# Design review: a minibinder against a Bacteroidota phage tail protein

The target was a phage tail protein from Bacteroidota.

Target sequence: MHLRKTYRIELNGVKIGTTDFEFADTPMGVIHGKINFENLESPYELFKSHCKKHNVVINQDNKEFKFIDTQVIPELKVYLENGTELNGWGGAITGMEKDDFEIQFGGITSELMQKEFKHHYDKYYGTE

Starting binder sequence: GIKRRISFLQLFAYGLPPTLIQVPESEVERLIAEYIARGMWVRLIEIIVDEEDRARRDIRSMNQ

The two are predicted to dock like this:
Amino acid sequence: MHLRKTYRIELNGVKIGTTDFEFADTPMGVIHGKINFENLESPYELFKSHCKKHNVVINQDNKEFKFIDTQVIPELKVYLENGTELNGWGGAITGMEKDDFEIQFGGITSELMQKEFKHHYDKYYGTE
Amino acid sequence: GIKRRISFLQLFAYGLPPTLIQVPESEVERLIAEYIARGMWVRLIEIIVDEEDRARRDIRSMNQ
């Protein structure tokens, strides 16, 4: 597969950026990728503030390096290019500073992995 | 050079969201082996601080 797809990321109904979901832990049903933010001054503060306000567990918060790792953020939504919402247990955030952030999205069924993320499925299981 | 290293293991179990724990640098390899032996998928995430106090993340996936 050589065609890259771009997925829209929204928080509380507001677009915050995109990801290509360039990596996967395929047997675990998890895809992940770098977040390309759109005009966001402090992703660290955005996610920290959101999680505190909405009682989302923060697994790590290192203020010295602005490093944050969260549990699932229910208000974090991902959309395919055709506008369809990506289904799963949801997305979680790990990142540092301004632009070193990753979204991890899990609960991807084997069927969905094979249909939407075929490159990841074929890479892991082989395409003899 | 490296001034210090802050190490975390990100742990995956089927059907569950990942969990992140901070681990002592001296225990990293032992804990990775132990968690893999328990059937978990593991990512090592480290904050690397150089002598000029610049920090970066280094990420290694252990089950791929």
């Amino acid at each position: 597969m050589h065609l890259r797809k771009t997925y829209r990321i929204e928080l509380n109904g507001v677009k915050i950026g995109t990801t290509d979901f360039e990596f996967a832990d395929t047997p675990m049903g998890v895809i992940h990728g770098k977040i390309n933010f759109e005009n966001l001054e402090s992703p660290y503060e955005l996610f920290k503030s959101h999680c505190k306000k909405h009682n989302v567990v923060i697994n790590q918060d290192n203020k010295e390096f602005k490093f944050i790792d969260t549990q699932v953020i229910p208000e974090l939504k991902v959309y395919l290019e055709n506008g369809t919402e990506l289904n799963g247990w949801g997305g979680a955030i790990t990142g540092m500073e301004k632009d070193d952030f990753e979204i991890q999205f899990g609960g991807i069924t084997s069927e969905l992995m094979q249909k939407e993320f075929k490159h990841h499925y074929d890479k892991y299981y082989g395409t003899e | 050079g490296i001034k210090r290293r802050i190490s975390f293991l990100q742990l995956f179990a089927y059907g569950l969201p990942p969990t992140l724990i901070q681990v002592p640098e001296s225990e990293v390899e032992r804990l990775i082996a132990e968690y893999i032996a328990r059937g978990m998928w593991v990512r090592l995430i480290e904050i690397i601080v150089d002598e000029e106090d610049r920090a970066r993340r280094d990420i290694r996936s252990m089950n791929q």

All structures and binding changes described here were computed, not measured in the lab.

## 1. W41Y

W41Y yielded a binder predicted to grip the target about as firmly as the starting design. In the binder's third strand, Trp41 had rested against target Asp25, Pro27, Met28 and Tyr124. The smaller tyrosine kept Asp25 and Met28 and added a hydrogen bond to target His32, which may have offset the lost packing. The starting design was retained.

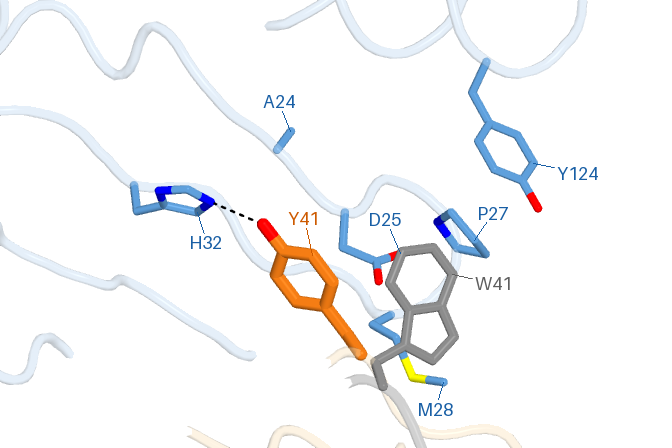
W41Y beside target Asp25, Pro27, Met28 and His32, with the old side chain gray, the new one orange and target residues blue. Each close-up shows one of several predicted models, with close polar atoms joined by dashes; some don't hold up in repeat predictions, and the text doesn't count them.

## 2. I47P

Variant I47P had far lower predicted affinity than the starting design. Binder Ile47, also in the third strand, had covered a hydrophobic patch formed by target Phe65, Phe67 and Met96. The variant could not be placed reliably on the target. Proline lacks a backbone amide hydrogen, so it probably disturbed strand pairing as well as packing. The substitution was dropped.

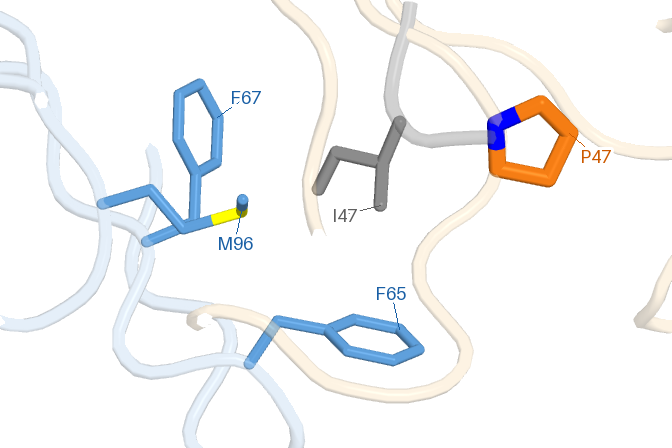
I47P laid onto the earlier design's pose, beside target Phe65, Phe67 and Met96.

## 3. F8W

For the F8W variant, modelled binding remained essentially unchanged. Phe8, in the binder's first strand, had lain against target Gln60 and Phe67. Tryptophan kept both contacts and added a hydrogen bond to Gln60. The site apparently accepted a larger aromatic ring without rewarding it, and Phe8 stayed.

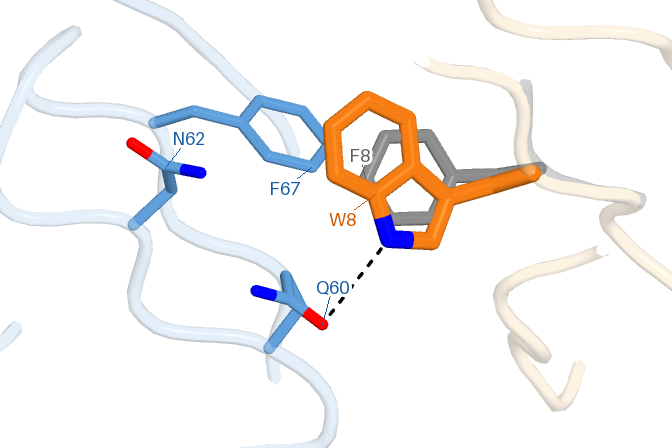
F8W with target Gln60, Asn62 and Phe67.

## 4. R4E

R4E produced a binder expected to hold the target less firmly than the starting design. In the first strand, binder Arg4 had formed a salt bridge with target Glu64 and leaned on Phe65. Glutamate made no lasting contact, plausibly because it was shorter and carried the same charge as Glu64. Arg4 was kept.

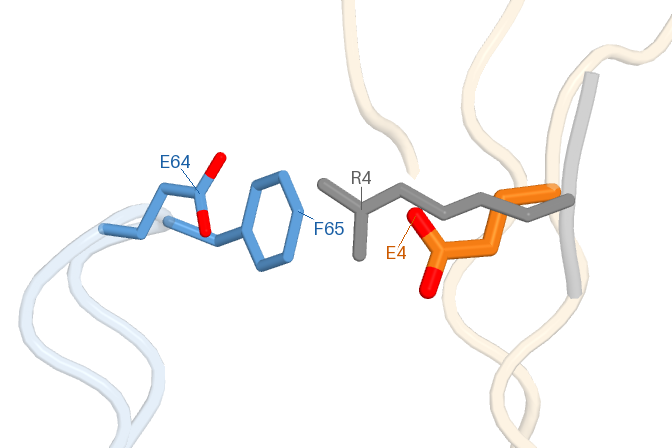
R4E with target Glu64 and Phe65.

## 5. F8D

The computed affinity of variant F8D was far below that of the starting design. The binder's ring against target Gln60 and Phe67 gave way to a short carboxylate, and no dependable bound arrangement emerged. Burying a charge beside Phe67 would probably have been costly. The substitution was discarded.

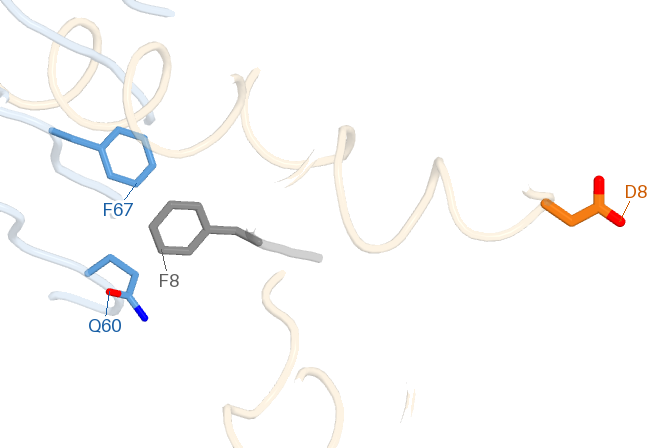
F8D superimposed on the earlier design's pose, with target Gln60 and Phe67.

## 6. R57L

For the R57L variant, predicted binding improved greatly. Arg57, in the binder's fourth strand, had touched target Phe67 and Met96 and engaged Asp100 through a salt bridge and a hydrogen bond to its backbone. Leucine gave up those polar links and nestled against Phe67, Gly95, Met96 and Asp100. This largely nonpolar patch seemingly suited a compact hydrophobic side chain better than a flexible, charged one.

Elsewhere, binder Phe12 reached target Gln104, while binder Trp41 and the Pro18 backbone gained hydrogen bonds to target Asp25 and Gln71, respectively. This variant became the best design so far.

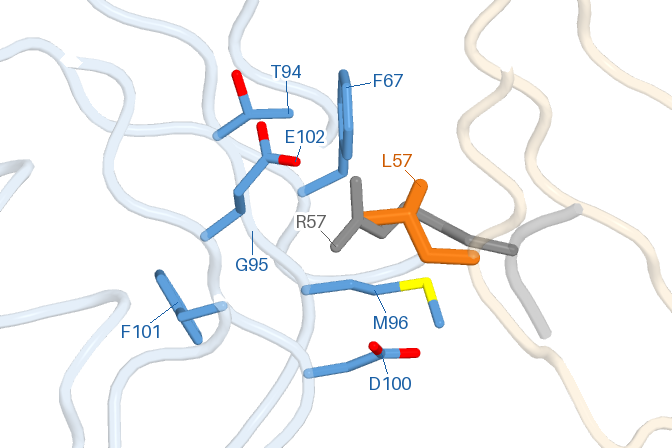
R57L among target Phe67, Gly95, Met96 and Asp100.

## 7. W41Y on the R57L background

Adding W41Y gave a binder predicted to grip more firmly than R57L alone. Tyr41 gave up tryptophan's hydrogen bond to target Asp25 and its contacts with Pro27 and Tyr124. It sat against target Asp25, Met28, Val30 and His32, and both it and binder Arg43 hydrogen-bonded to His32.

The same substitution had been neutral in trial 1, where the packing against Val30 and His32 was absent. Leu57 may have shifted the binder enough for tyrosine to fit more closely. Both substitutions were carried forward.

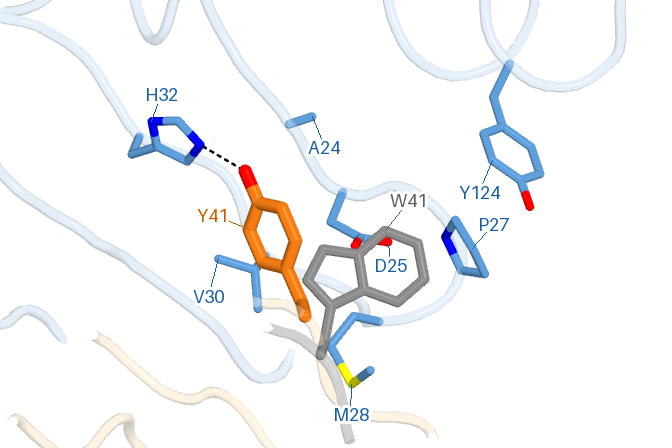
W41Y with target Asp25, Met28, Val30 and His32.

## 8. Q22M

Variant Q22M showed lower modelled affinity than the best design so far. At this position in the binder's second strand, both side chains only grazed target Gln60, so local contacts did not explain the decline. Loss of the hydrogen bond from binder Tyr41 to target His32 may have contributed. Gln22 was retained.

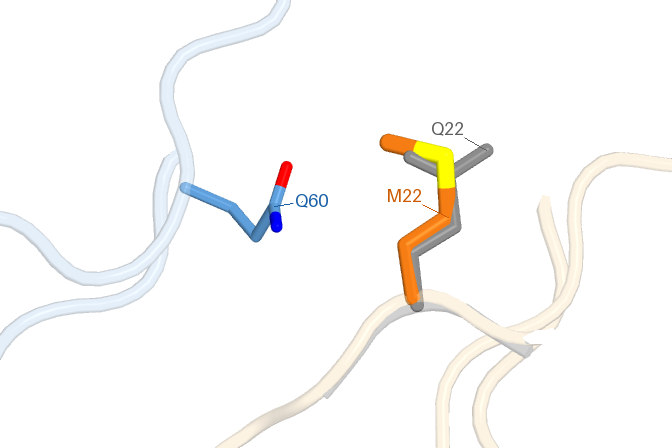
Q22M near target Gln60.

## 9. F8V

With F8V, predicted binding deteriorated sharply. Where binder Phe8 had covered target Gln60 and Phe67, valine scarcely reached Gln60, and binder Leu20 and Ile47 lost contact with target Gln60 and Met96, respectively. Valine was probably too short to fill the site, and new hydrogen bonds elsewhere did not compensate. It was not adopted.

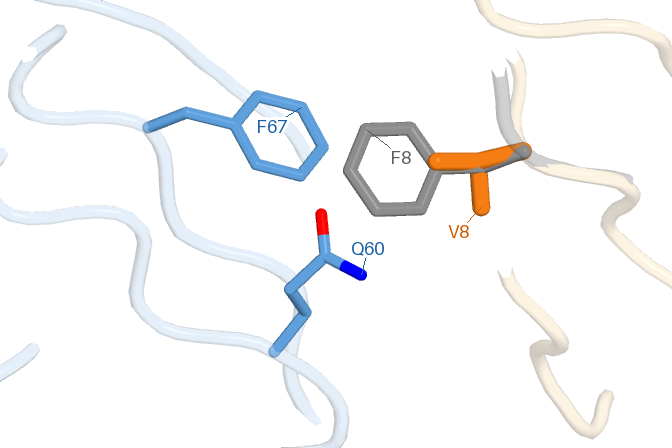
F8V with target Gln60 and Phe67.

## 10. L20H

L20H yielded a binder with a weaker computed grip than the best design so far. In the second strand, binder Leu20 had lain against target Gln60 and Asp69. Histidine left Gln60 and hydrogen-bonded to target Asn59 and Asp69, while binder Tyr41 lost its bond to target His32. The new bonds may not have repaid the cost of stripping water from these polar groups. Leu20 stayed.

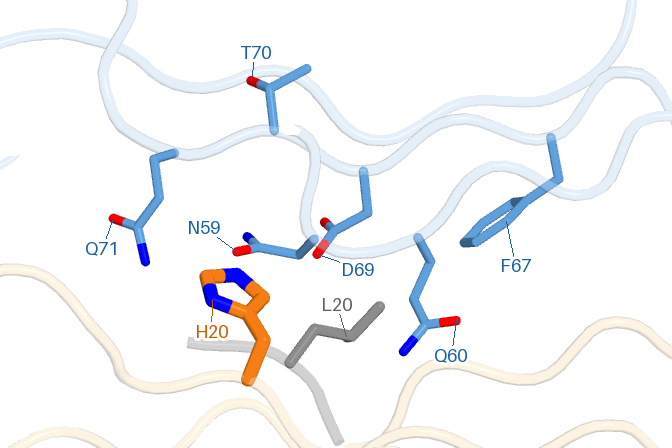
L20H with target Asn59, Gln60 and Asp69.

## 11. F8Q

Variant F8Q was predicted to have lower affinity than the best design so far. The binder's new glutamine kept contact with target Phe67 but lost Gln60. The penalty was milder than for valine, perhaps because a longer side chain ending in a flat, neutral amide partly imitated the ring. Phe8 was kept.

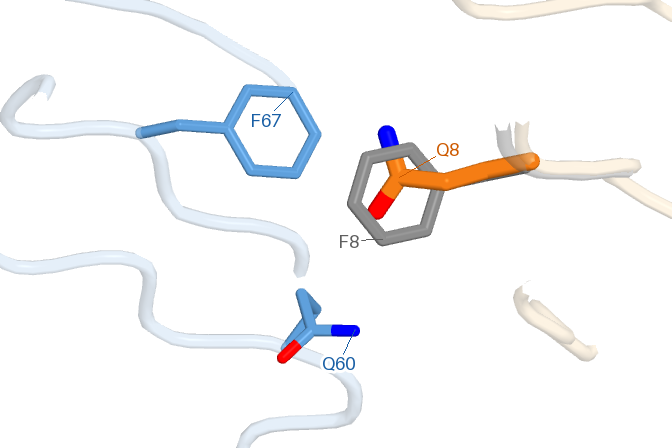
F8Q with target Gln60 and Phe67.

## 12. F12D

For the F12D variant, binding was expected to weaken. Phe12, in the binder's first strand, had contacted target Val30 and Gln104. Aspartate lost both and sat close to target Asp25, suggesting that charge repulsion compounded the missing packing. The substitution was dropped.

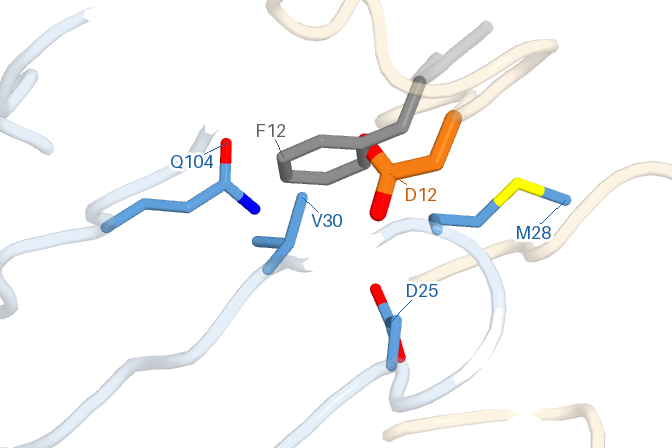
F12D with target Asp25, Val30 and Gln104.

## 13. F8I

F8I gave a binder modelled to hold the target far less firmly than the best design so far. Isoleucine still touched target Gln60 and Phe67, although binder Leu20 lost Gln60 and binder Arg43 lost its hydrogen bond to target His32. These changes hardly explained so large a drop. Together with valine, the result suggested that branching near the backbone fitted this site poorly. Phe8 again stayed.

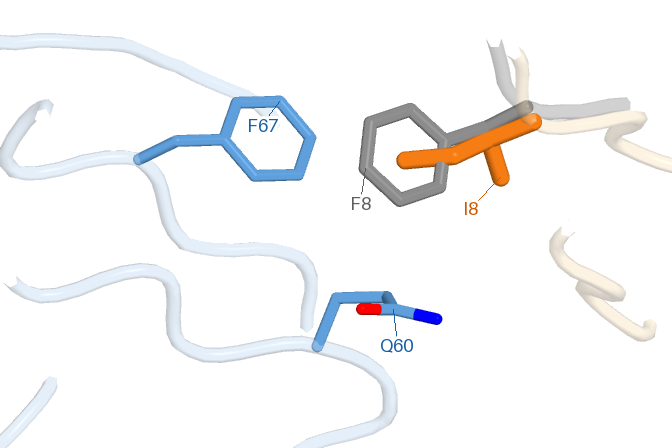
F8I with target Gln60 and Phe67.

## 14. A55W

Variant A55W had lower computed affinity than the best design so far. Ala55, in the binder's fourth strand, had touched target Phe65. Tryptophan also reached target Met96 and hydrogen-bonded to Glu97, but binder Phe12 lost target Gln104 and binder Tyr41 lost its bond to target His32. The added bulk may have nudged the rest of the interface out of position. Ala55 was retained.

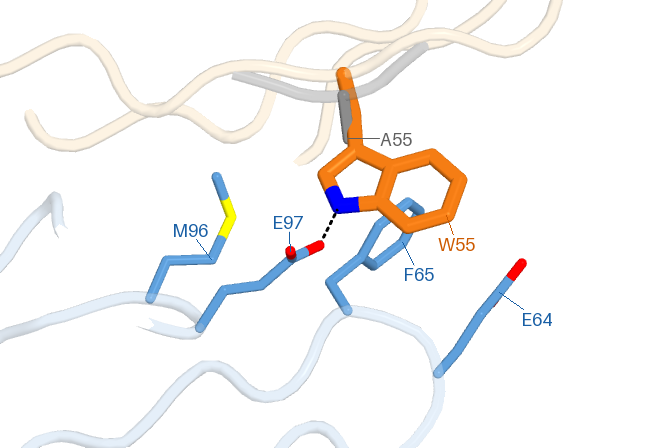
A55W with target Phe65, Met96 and Glu97.

## 15. P18Y

For the P18Y variant, predicted binding fell steeply. Pro18, in a binder loop, had rested on target Trp89. The tyrosine variant's position on the target was too uncertain to assign contacts. Proline probably both shaped the loop and offered a compact face to the indole ring, and it was kept.

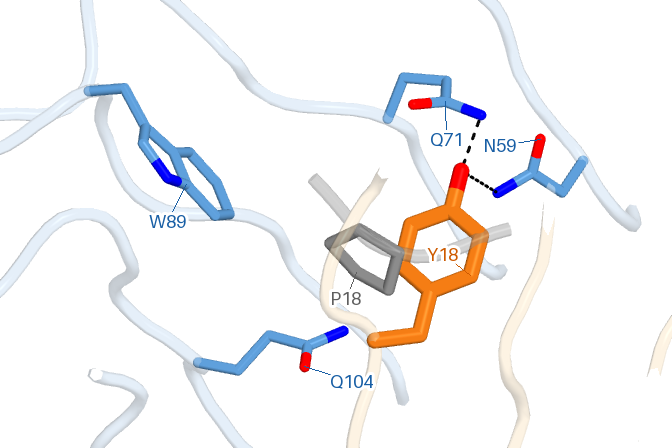
P18Y with target Asn59, Gln71, Trp89 and Gln104.

## 16. Q10A

Q10A produced a binder with a far weaker predicted grip than the best design so far. In the first strand, binder Gln10 had hydrogen-bonded to target Gln104, whereas alanine had no persistent partner. Binder Phe12, Tyr14 and Pro17 also lost target Val30, Met28 and Val72, respectively, suggesting that glutamine helped seat this whole stretch. The substitution was discarded.

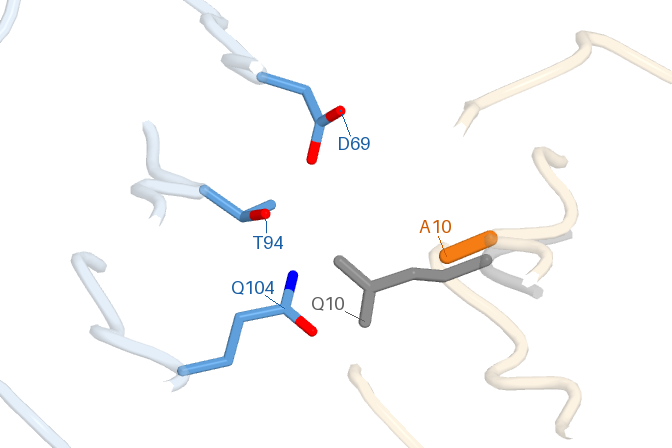
Q10A with target Asp69, Thr94 and Gln104.

## 17. P18Q

Variant P18Q had far lower modelled affinity than the best design so far. Once more, replacing the binder proline that met target Trp89 left no trustworthy model of the complex. Similar losses with an aromatic and a flexible polar residue pointed to a need for proline's own geometry. Pro18 stayed.

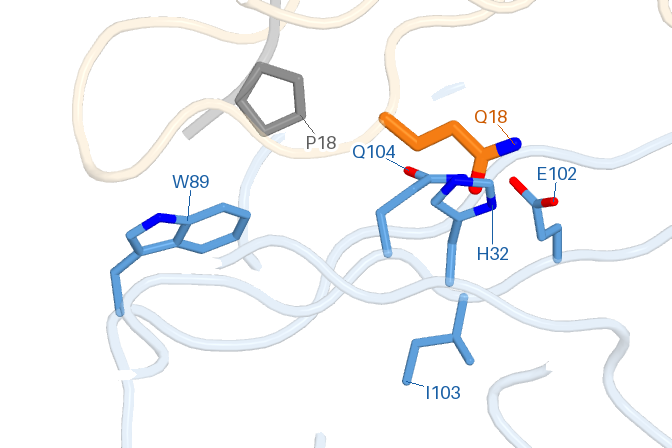
P18Q laid onto the earlier design's pose, with target Trp89, Glu102 and Gln104.

## 18. T19A

With T19A, computed binding deteriorated. Neither side chain at this position in the binder's second strand consistently touched the target. However, binder Tyr14 lost target Met28, and binder Pro17 lost target Val72 and Trp89. Threonine favors strand conformations and may have supported the neighboring loop indirectly. It was retained.

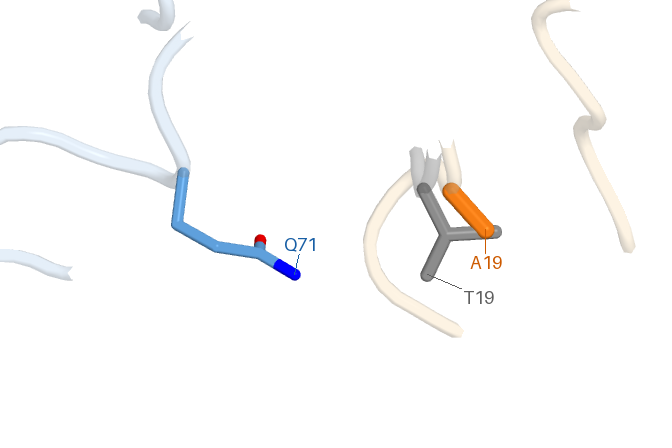
T19A near target Gln71.

## The final design

The best design overall came from trial 7 and carried W41Y and R57L. It was predicted to bind far better than the starting design, with a confidently modelled interface.

Final binder sequence: GIKRRISFLQLFAYGLPPTLIQVPESEVERLIAEYIARGMYVRLIEIIVDEEDRARLDIRSMNQ

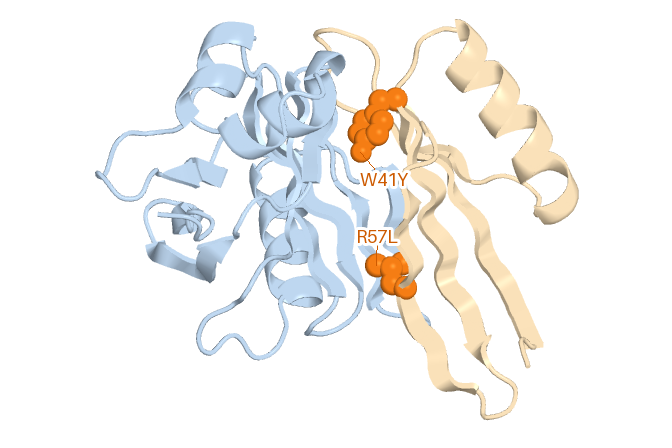
The whole final complex, with the target pale blue, the binder pale orange and the side chains changed by W41Y and R57L as orange spheres.

## What this target wants from a binder

The predictions favored nonpolar cover for target Phe65, Phe67 and Met96, supplied by binder Ile6, Ile45, Ile47, Val49, Ala55 and Leu57. Binder position 8 did best with an aromatic ring against target Gln60 and Phe67. Nearby, the favored binder residues were leucine at 20, phenylalanine at 12 against target Val30, and proline at 18 against target Trp89, with threonine following it.

The favored polar pairings were binder Arg4 with target Glu64, binder Gln10 with target Gln104 and, once Leu57 was present, binder Tyr41 with target His32.

In the binder, the predictions argued against acidic residues at 4, 8 and 12, valine or isoleucine at 8, methionine at 22, proline at 47 and tryptophan at 55. Extra hydrogen bonds or bulk did not improve predicted binding when existing contacts were disturbed, as with L20H and A55W.